Shaping a minibinder against ADP-ribose pyrophosphatase

A tryptophan, flanked by a serine and a proline, marks a loop of the target, ADP-ribose pyrophosphatase from Actinomycetes. The site around it also takes in a nonpolar strand, several helices and a long loop that ends in a run of acidic residues.

The target sequence is: MSTPDYPIQALNKAMLEAVDFIHAEGWDASPTLFALVPAELVGSALPEEDDSPLALVVQDNLPEHIQPGSEELGDYISRVSWPSQVIGAVLAQEIIFRDSSDPAAGPRPARLFSGVLQGDHELTLLQMRPSEEELEARGPFAADEIELRGGPGVAPGVIAALRMTLD

The starting design, a minibinder of 77 residues, is: MEITKLKRLVIRLVNYMKNGDNPIVELHAFGIDEDGNKVRLQVEGDSLEEAFEKLREKMKEEGIEYKSKSISSALKN

Folding the sequences together gives this model.
């Protein structure tokens, strides 16, 4: 068997690493696309309990004119072709999130991470963008904190587009 | 030779979608060592496997060590 089966926990760990990567890039960033590959390609050591079995490979440069949340972004993504051994993909993009389960809450800026893995695993995470008020109230370390929540059902077209790259 | 130990490594796939004919897999590896210094490596291959093989080879030649235990030291569950 050339590729072992990977559990949803492997996708989750890879997406948390993508969150940390993009958080270090900062807000007001262009969309970023990641390929997921077996960690063995990067090194020879077997993972310990806290190691991710998947490594992130950043796809360089989406065209600058493609806007977050656009149909054009989905179309571009669906046409991406990967080298062999890419077994998953993650897209990070900034969106305005509207929580349908809490209509009293207004729209909030967020970064959406949409991830897929061969074997029908998928995951969606939202990193909530702190307001200027929150940053001021929380002191000098507020920018280092990450507010993360699940986003089931958010942007299902992105998940579909990412799936098409793995076919 | 001086050994550099990375605590963080990010790899970029640069040139795969071009043309579709004879794609070149170009990888840029960006790392941060234990002292916070930045390290950058670049390799190319005819496949992902070849490009990573060259990356490991280049890391060995330059005295750079990274174990695939964690990509980020800040990752917590």
């Amino acid at each position: 068997m050339s590729t072992p089966d990977y559990p949803i926990q492997a996708l989750n760990k890879a997406m948390l690493e993508a969150v940390d990567f993009i958080h270090a890039e900062g807000w007001d960033a262009s969309p970023t696309l990641f390929a997921l590959v077996p960690a063995e390609l990067v090194g020879s050591a077997l993972p310990e309990e806290d190691d991710s079995p998947l490594a992130l490979v950043v796809q360089d440069n989406l065209p600058e004119h493609i806007q977050p949340g656009s149909e054009e972004l989905g179309d571009y993504i669906s046409r991406v072709s990967w080298p062999s051994q890419v077994i998953g993909a993650v897209l990070a993009q900034e969106i305005i999130f509207r929580d349908s389960s809490d209509p009293a809450a207004g729209p909030r800026p967020a970064r959406l991470f949409s991830g897929v893995l061969q074997g029908d695993h998928e995951l969606t995470l939202l990193q909530m963008r702190p307001s200027e008020e929150e940053l001021e109230a929380r002191g000098p370390f507020a920018a280092d904190e990450i507010e993360l929540r699940g986003g089931p059902g958010v942007a299902p077209g992105v998940i579909a587009a990412l799936r098409m790259t793995l076919d | 030779m001086e050994i550099t130990k990375l605590k963080r490594l990010v790899i970029r796939l640069v040139n795969y979608m071009k043309n579709g004919d004879n794609p070149i897999v170009e990888l840029h590896a960006f790392g941060i060592d234990e002292d916070g210094n930045k390290v950058r490596l670049q390799v190319e291959g005819d496949s992902l496997e070849e490009a990573f093989e060259k990356l490991r080879e280049k890391m060995k030649e330059e005295g750079i060590e990274y174990k695939s235990k964690s990509i980020s030291s800040a990752l917590k569950n």

Structures and effects on binding alike are computed, not measured, and may be mistaken. Each trial makes one or more substitutions in the working design, the best binder so far, and is compared with it.

Trial 1. L9K puts a lysine in the binder's first strand. The starting design cannot be placed reliably on the target, so Leu9 has no known partners. The variant ranks lower. Its placement is also uncertain, and contacts cannot explain the result.

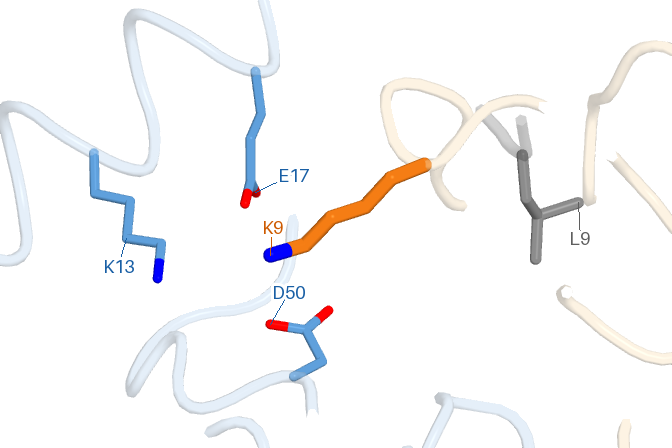
L9K, with the old binder laid onto the new pose, shows the old side chain in gray, the new one in orange, and target Lys13, Glu17 and Asp50 in blue. Each close-up shows one of several predicted models, with close polar atoms joined by dashes; the text counts only contacts that most of the models share.

Trial 2. S68F replaces a small loop serine, which has no assignable contacts, with an aromatic ring. The calculation disfavors it. No dependable binding mode emerges, so there is no sign that the ring finds a pocket.

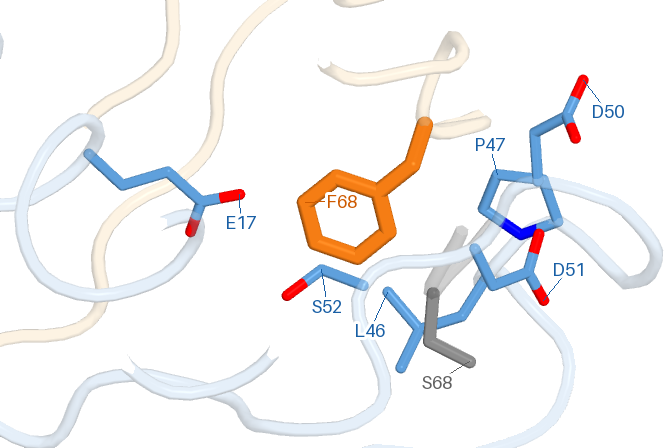
S68F is shown with target Glu17, Leu46, Pro47, Asp50, Asp51 and Ser52, the old binder laid onto the new pose.

Trial 3. L48R brings a positive charge into the binder's helix, in place of a leucine whose partners are unknown. Predicted binding is weaker. The complex remains unresolved, though one possibility is that this position needs leucine's nonpolar shape.

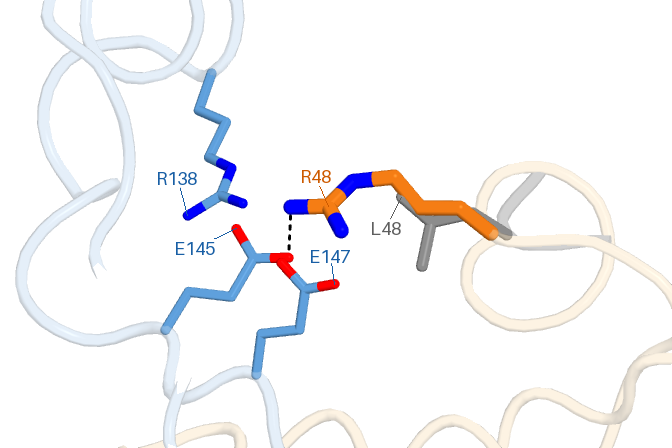
L48R appears with target Arg138, Glu145 and Glu147, the old binder overlaid on the new pose.

Trial 4. L13I/F52L reshapes a leucine in the first strand and shrinks a phenylalanine in the helix, neither with established contacts. This variant is expected to be a weaker binder. It has no trustworthy pose either, and the loss cannot be assigned to one substitution.

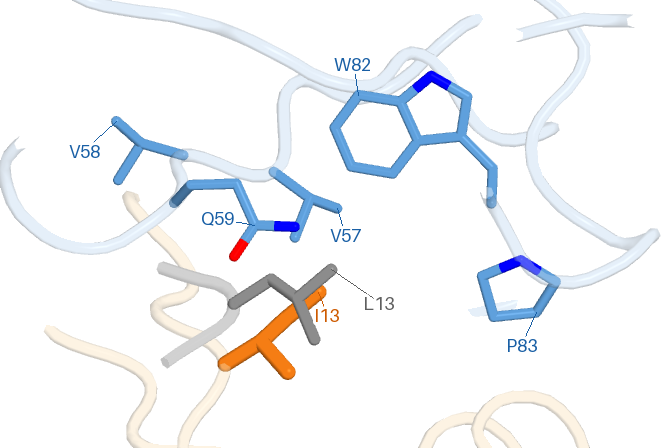
L13I is drawn with target Val57, Val58, Gln59, Trp82 and Pro83.

Trial 5. R56K exchanges a helix arginine, whose partners are undefined, for lysine. The ranking is about the same, and the starting design is kept. With neither version placed reliably, the tie says little about whether the two cations are interchangeable at an interface.

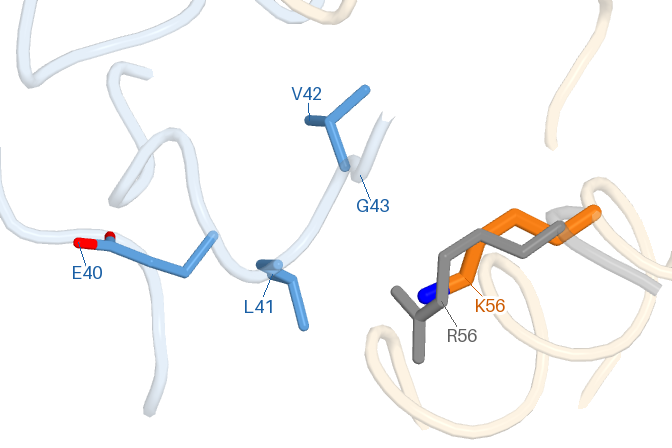
R56K is shown with target Glu40, Leu41, Val42 and Gly43.

Trial 6. N15Q lengthens a loop asparagine, with no assignable contacts, by one methylene. The variant ranks higher and becomes the working design. It has a well-defined pose, in which binder Gln15 hydrogen bonds to the backbone of target Ser81 and rests against Pro83, on either side of Trp82. The extra reach probably lets the same amide chemistry engage this loop.

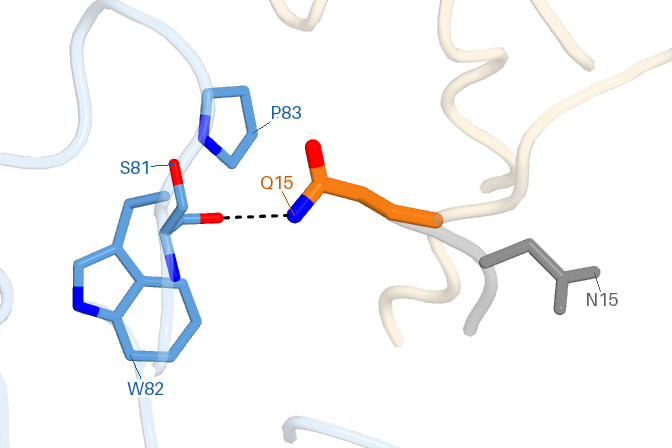
N15Q is shown with target Ser81, Trp82 and Pro83.

Trial 7. Y66N places a small amide in the binder's fourth strand. Tyr66 lies against target Val42 and Gly43 and hydrogen bonds to the Val42 backbone, while its own backbone bonds to Ser44, Ala45 and Leu46. The variant is predicted to bind more tightly and is carried forward. The pose shifts, with binder Asn66 bonding to the backbone of target Ala45 and touching Leu46 and Pro47. Binder Arg56 trades packing against target Val42 for a bond to its backbone and contact with Gly43. Binder Met59 reaches target Ala45, while binder Glu65 leaves the loop. Removing the bulky ring may let the helix settle against this stretch.

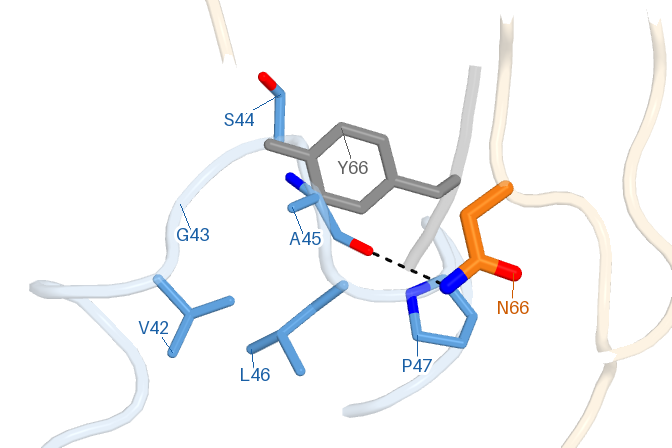
Y66N is drawn with the target segment from Val42 to Pro47.

Trial 8. I71E puts an acid in place of a loop isoleucine that leans on target Glu17 and Asp20. It is favored by the calculation and joins the working design. Binder Glu71 only grazes target Asp20, so the contacts do not explain the gain. A glutamate may simply suit a watery edge of the interface better than a hydrocarbon does.

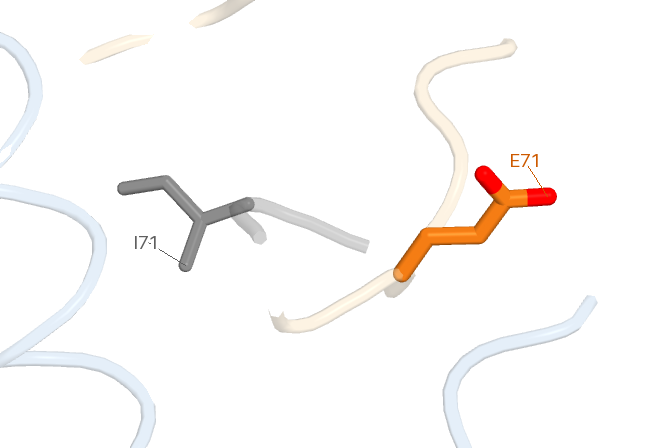
I71E is shown with the old binder laid onto the new pose and no target residue near enough to draw.

Trial 9. L48N/R56L alters two helix positions. Binder Leu48 sits against target Leu41 and Pro83, while binder Arg56 hydrogen bonds to the backbones of target Leu41 and Val42 and lies along Gly43 and Ser44. Predicted binding is much weaker. The binder no longer has a reliable placement. Asparagine is a poor partner for nonpolar side chains, and a leucine side chain cannot donate hydrogen bonds, so either change or both could be responsible.

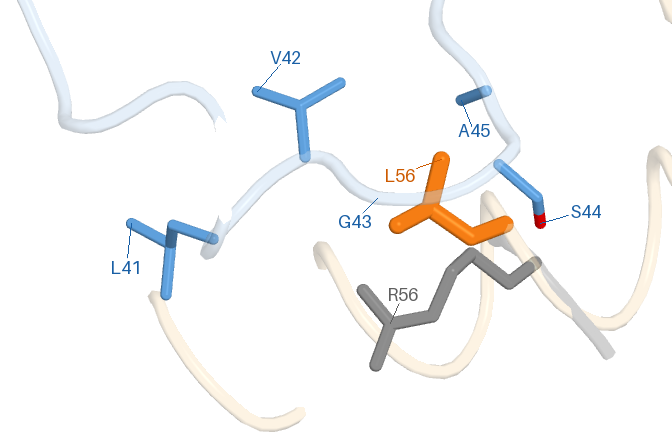
R56L appears with target Leu41 through Ala45, the variant laid onto the earlier design's pose.

Trial 10. F52I replaces the helix phenylalanine that covers target Leu41 and Val42. The variant ranks far lower. The defined pose is lost even though the position stays hydrophobic, which suggests that the broad ring fills a space a smaller side chain cannot. The result for L13I/F52L is consistent with this, without isolating it.

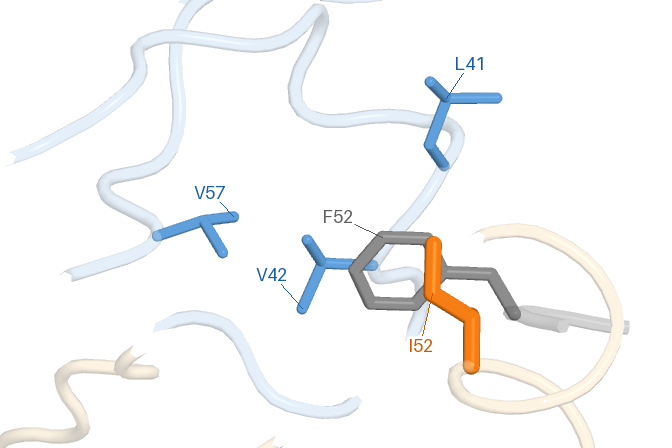
F52I is shown with target Leu41, Val42 and Val57.

Trial 11. L48I swaps the leucine touching target Leu41 and Pro83 for its isomer. The calculation strongly disfavors it. Binder Ile48 keeps both partners, binder Glu49 gains contact with target Gln85, and binder Ser72 loses its hydrogen bond to target Asp20. These modest changes hardly explain so large a drop. Isoleucine branches closer to the backbone, which may fit both the helix and this patch less well.

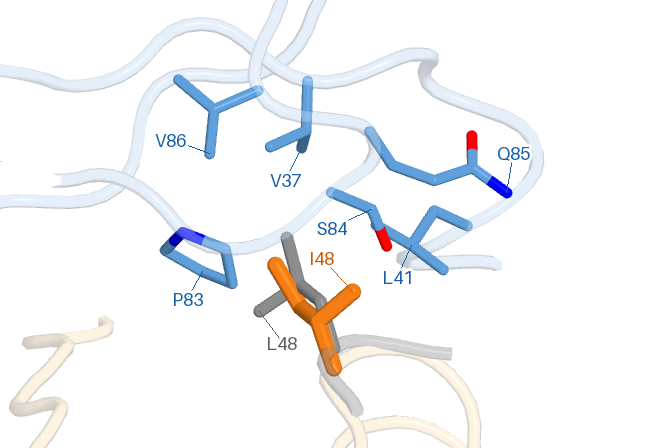
L48I is drawn with target Val37, Leu41 and Pro83 through Val86.

Trial 12. R12K/Y16R changes a strand arginine that contacts target Val58 and Asp60, and a loop tyrosine with no lasting target contact. The variant is expected to be a stronger binder, and both substitutions are kept. Binder Lys12 touches only target Val58. Binder Arg16 forms a backbone-to-backbone hydrogen bond with target Ser81 and lies against Ser81 and Pro83. Binder Gln15 moves from those residues to touch target Gln59 and hydrogen bond to Tyr76, while binder Met17 meets target Arg79. A broader grip around the tryptophan loop is the likely benefit, but neither substitution is tested alone.

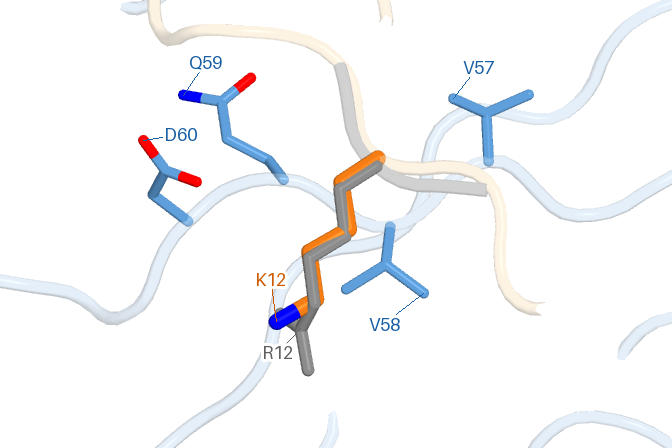
R12K is shown with target Val57, Val58, Gln59 and Asp60.

Trial 13. E65V/S68G replaces a strand glutamate that has no persistent partner and a loop serine that just brushes target Pro47. This design is predicted to bind more weakly. Neither new residue holds a target contact, and the pose shifts. Binder Lys5 gains a salt bridge to target Glu48, and binder Leu9 and Lys12 reach target Pro47 and Asp60, respectively. However, binder Arg8 loses its salt bridge to target Glu25, and binder Gln15 leaves target Gln59 and Tyr76. Glycine may loosen the loop, though the valine could matter too.

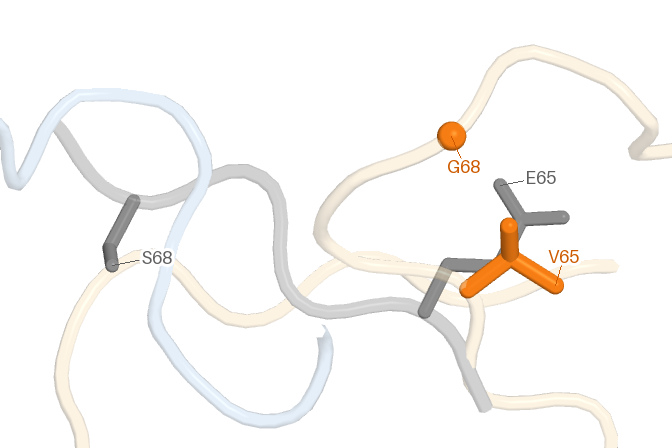
E65V/S68G is shown with the old binder overlaid on the new pose and no target residue within drawing range.

Trial 14. V10D introduces an acid into the first strand, where valine nestles against target Phe21 and Val58. The variant ranks much lower. Binder Asp10 keeps only the contact with target Phe21. Binder Arg16 loses its backbone bond to target Ser81, and binder Gln15 returns to target Ser81 and Pro83. The likely cost is stripping water from a charge beside nonpolar groups that offer nothing in return.

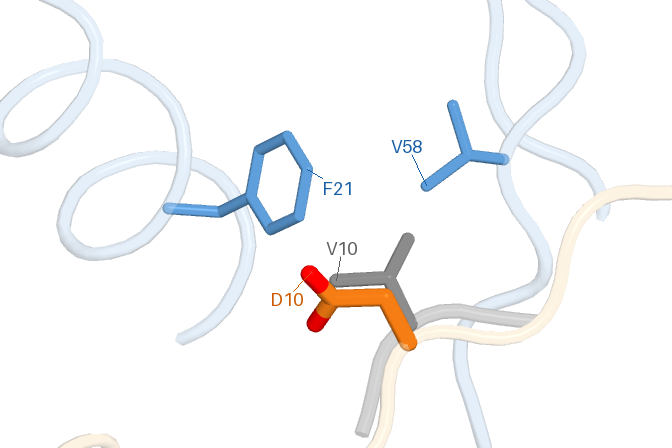
V10D is drawn with target Phe21 and Val58.

Trial 15. N19D/S70F changes two loop residues, an asparagine without a regular partner and a serine touching target Asp50. Predicted binding is essentially unchanged, and the working design stays as it is. Binder Asp19 only skims target Arg79, binder Phe70 finds no stable contact, and binder Lys67 loses its salt bridge to target Glu48. These contacts may contribute little, or opposing effects may cancel.

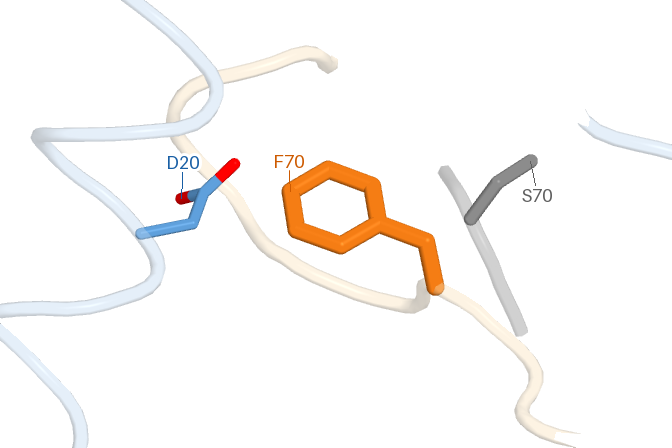
S70F appears with target Asp20, the old binder laid onto the new pose.

Trial 16. L48I is applied to the working design that now carries R12K/Y16R, where Leu48 still meets target Leu41 and Pro83. The variant is predicted to bind far more weakly. This time it cannot be placed with confidence. Isoleucine fares badly in both backgrounds, suggesting that leucine's shape matters as well as its hydrophobicity.

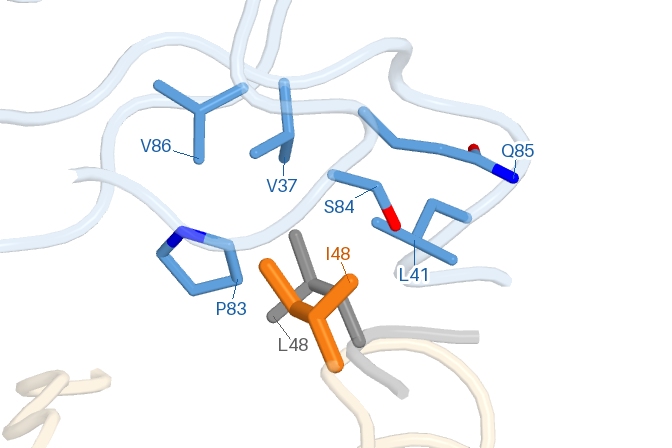
L48I is shown with target Val37, Leu41, Pro83, Ser84, Gln85 and Val86.

The best design overall comes from trial 12 and carries R12K/N15Q/Y16R/Y66N/I71E. It ranks far higher than the start and has a confidently predicted interface.

Its sequence is: MEITKLKRLVIKLVQRMKNGDNPIVELHAFGIDEDGNKVRLQVEGDSLEEAFEKLREKMKEEGIENKSKSESSALKN

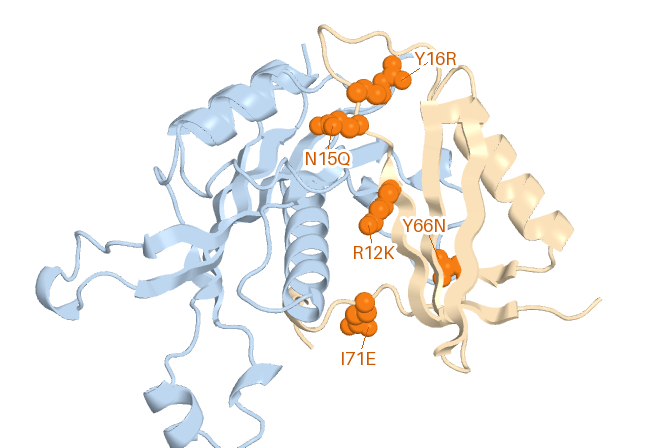
The whole final complex shows the target in pale blue and the binder in pale orange, with side chains that differ from the start as orange spheres.

Against this target, the predictions favor closely fitted nonpolar side chains: binder Val10 against target Phe21 and Val58, binder Leu48 against target Leu41 and Pro83, and binder Phe52 over target Leu41 and Val42. Beside them, binder Ile11 and Leu13 pair their backbones with target Val58, and Leu13 also touches target Trp82 and Pro83.

Around that center, they favor polar residues able to reach hydrogen bond partners, often in the target's backbone. Binder Gln15 meets target Tyr76, binder Arg16 and Lys18 follow the loop around target Ser81, binder Arg56 bonds to target Leu41 and Val42, and a compact Asn66 in the binder bonds to target Ala45. Farther out, binder Arg8 pairs with target Glu25, binder residues 72 to 74 hydrogen bond to target Asp20, and glutamate is preferred to isoleucine at binder position 71.

The predictions argue against an acid at binder position 10, any of the tested replacements for Leu48, and a smaller aliphatic side chain in place of Phe52. At the last two positions, even a swap that stays hydrophobic can sharply weaken predicted binding.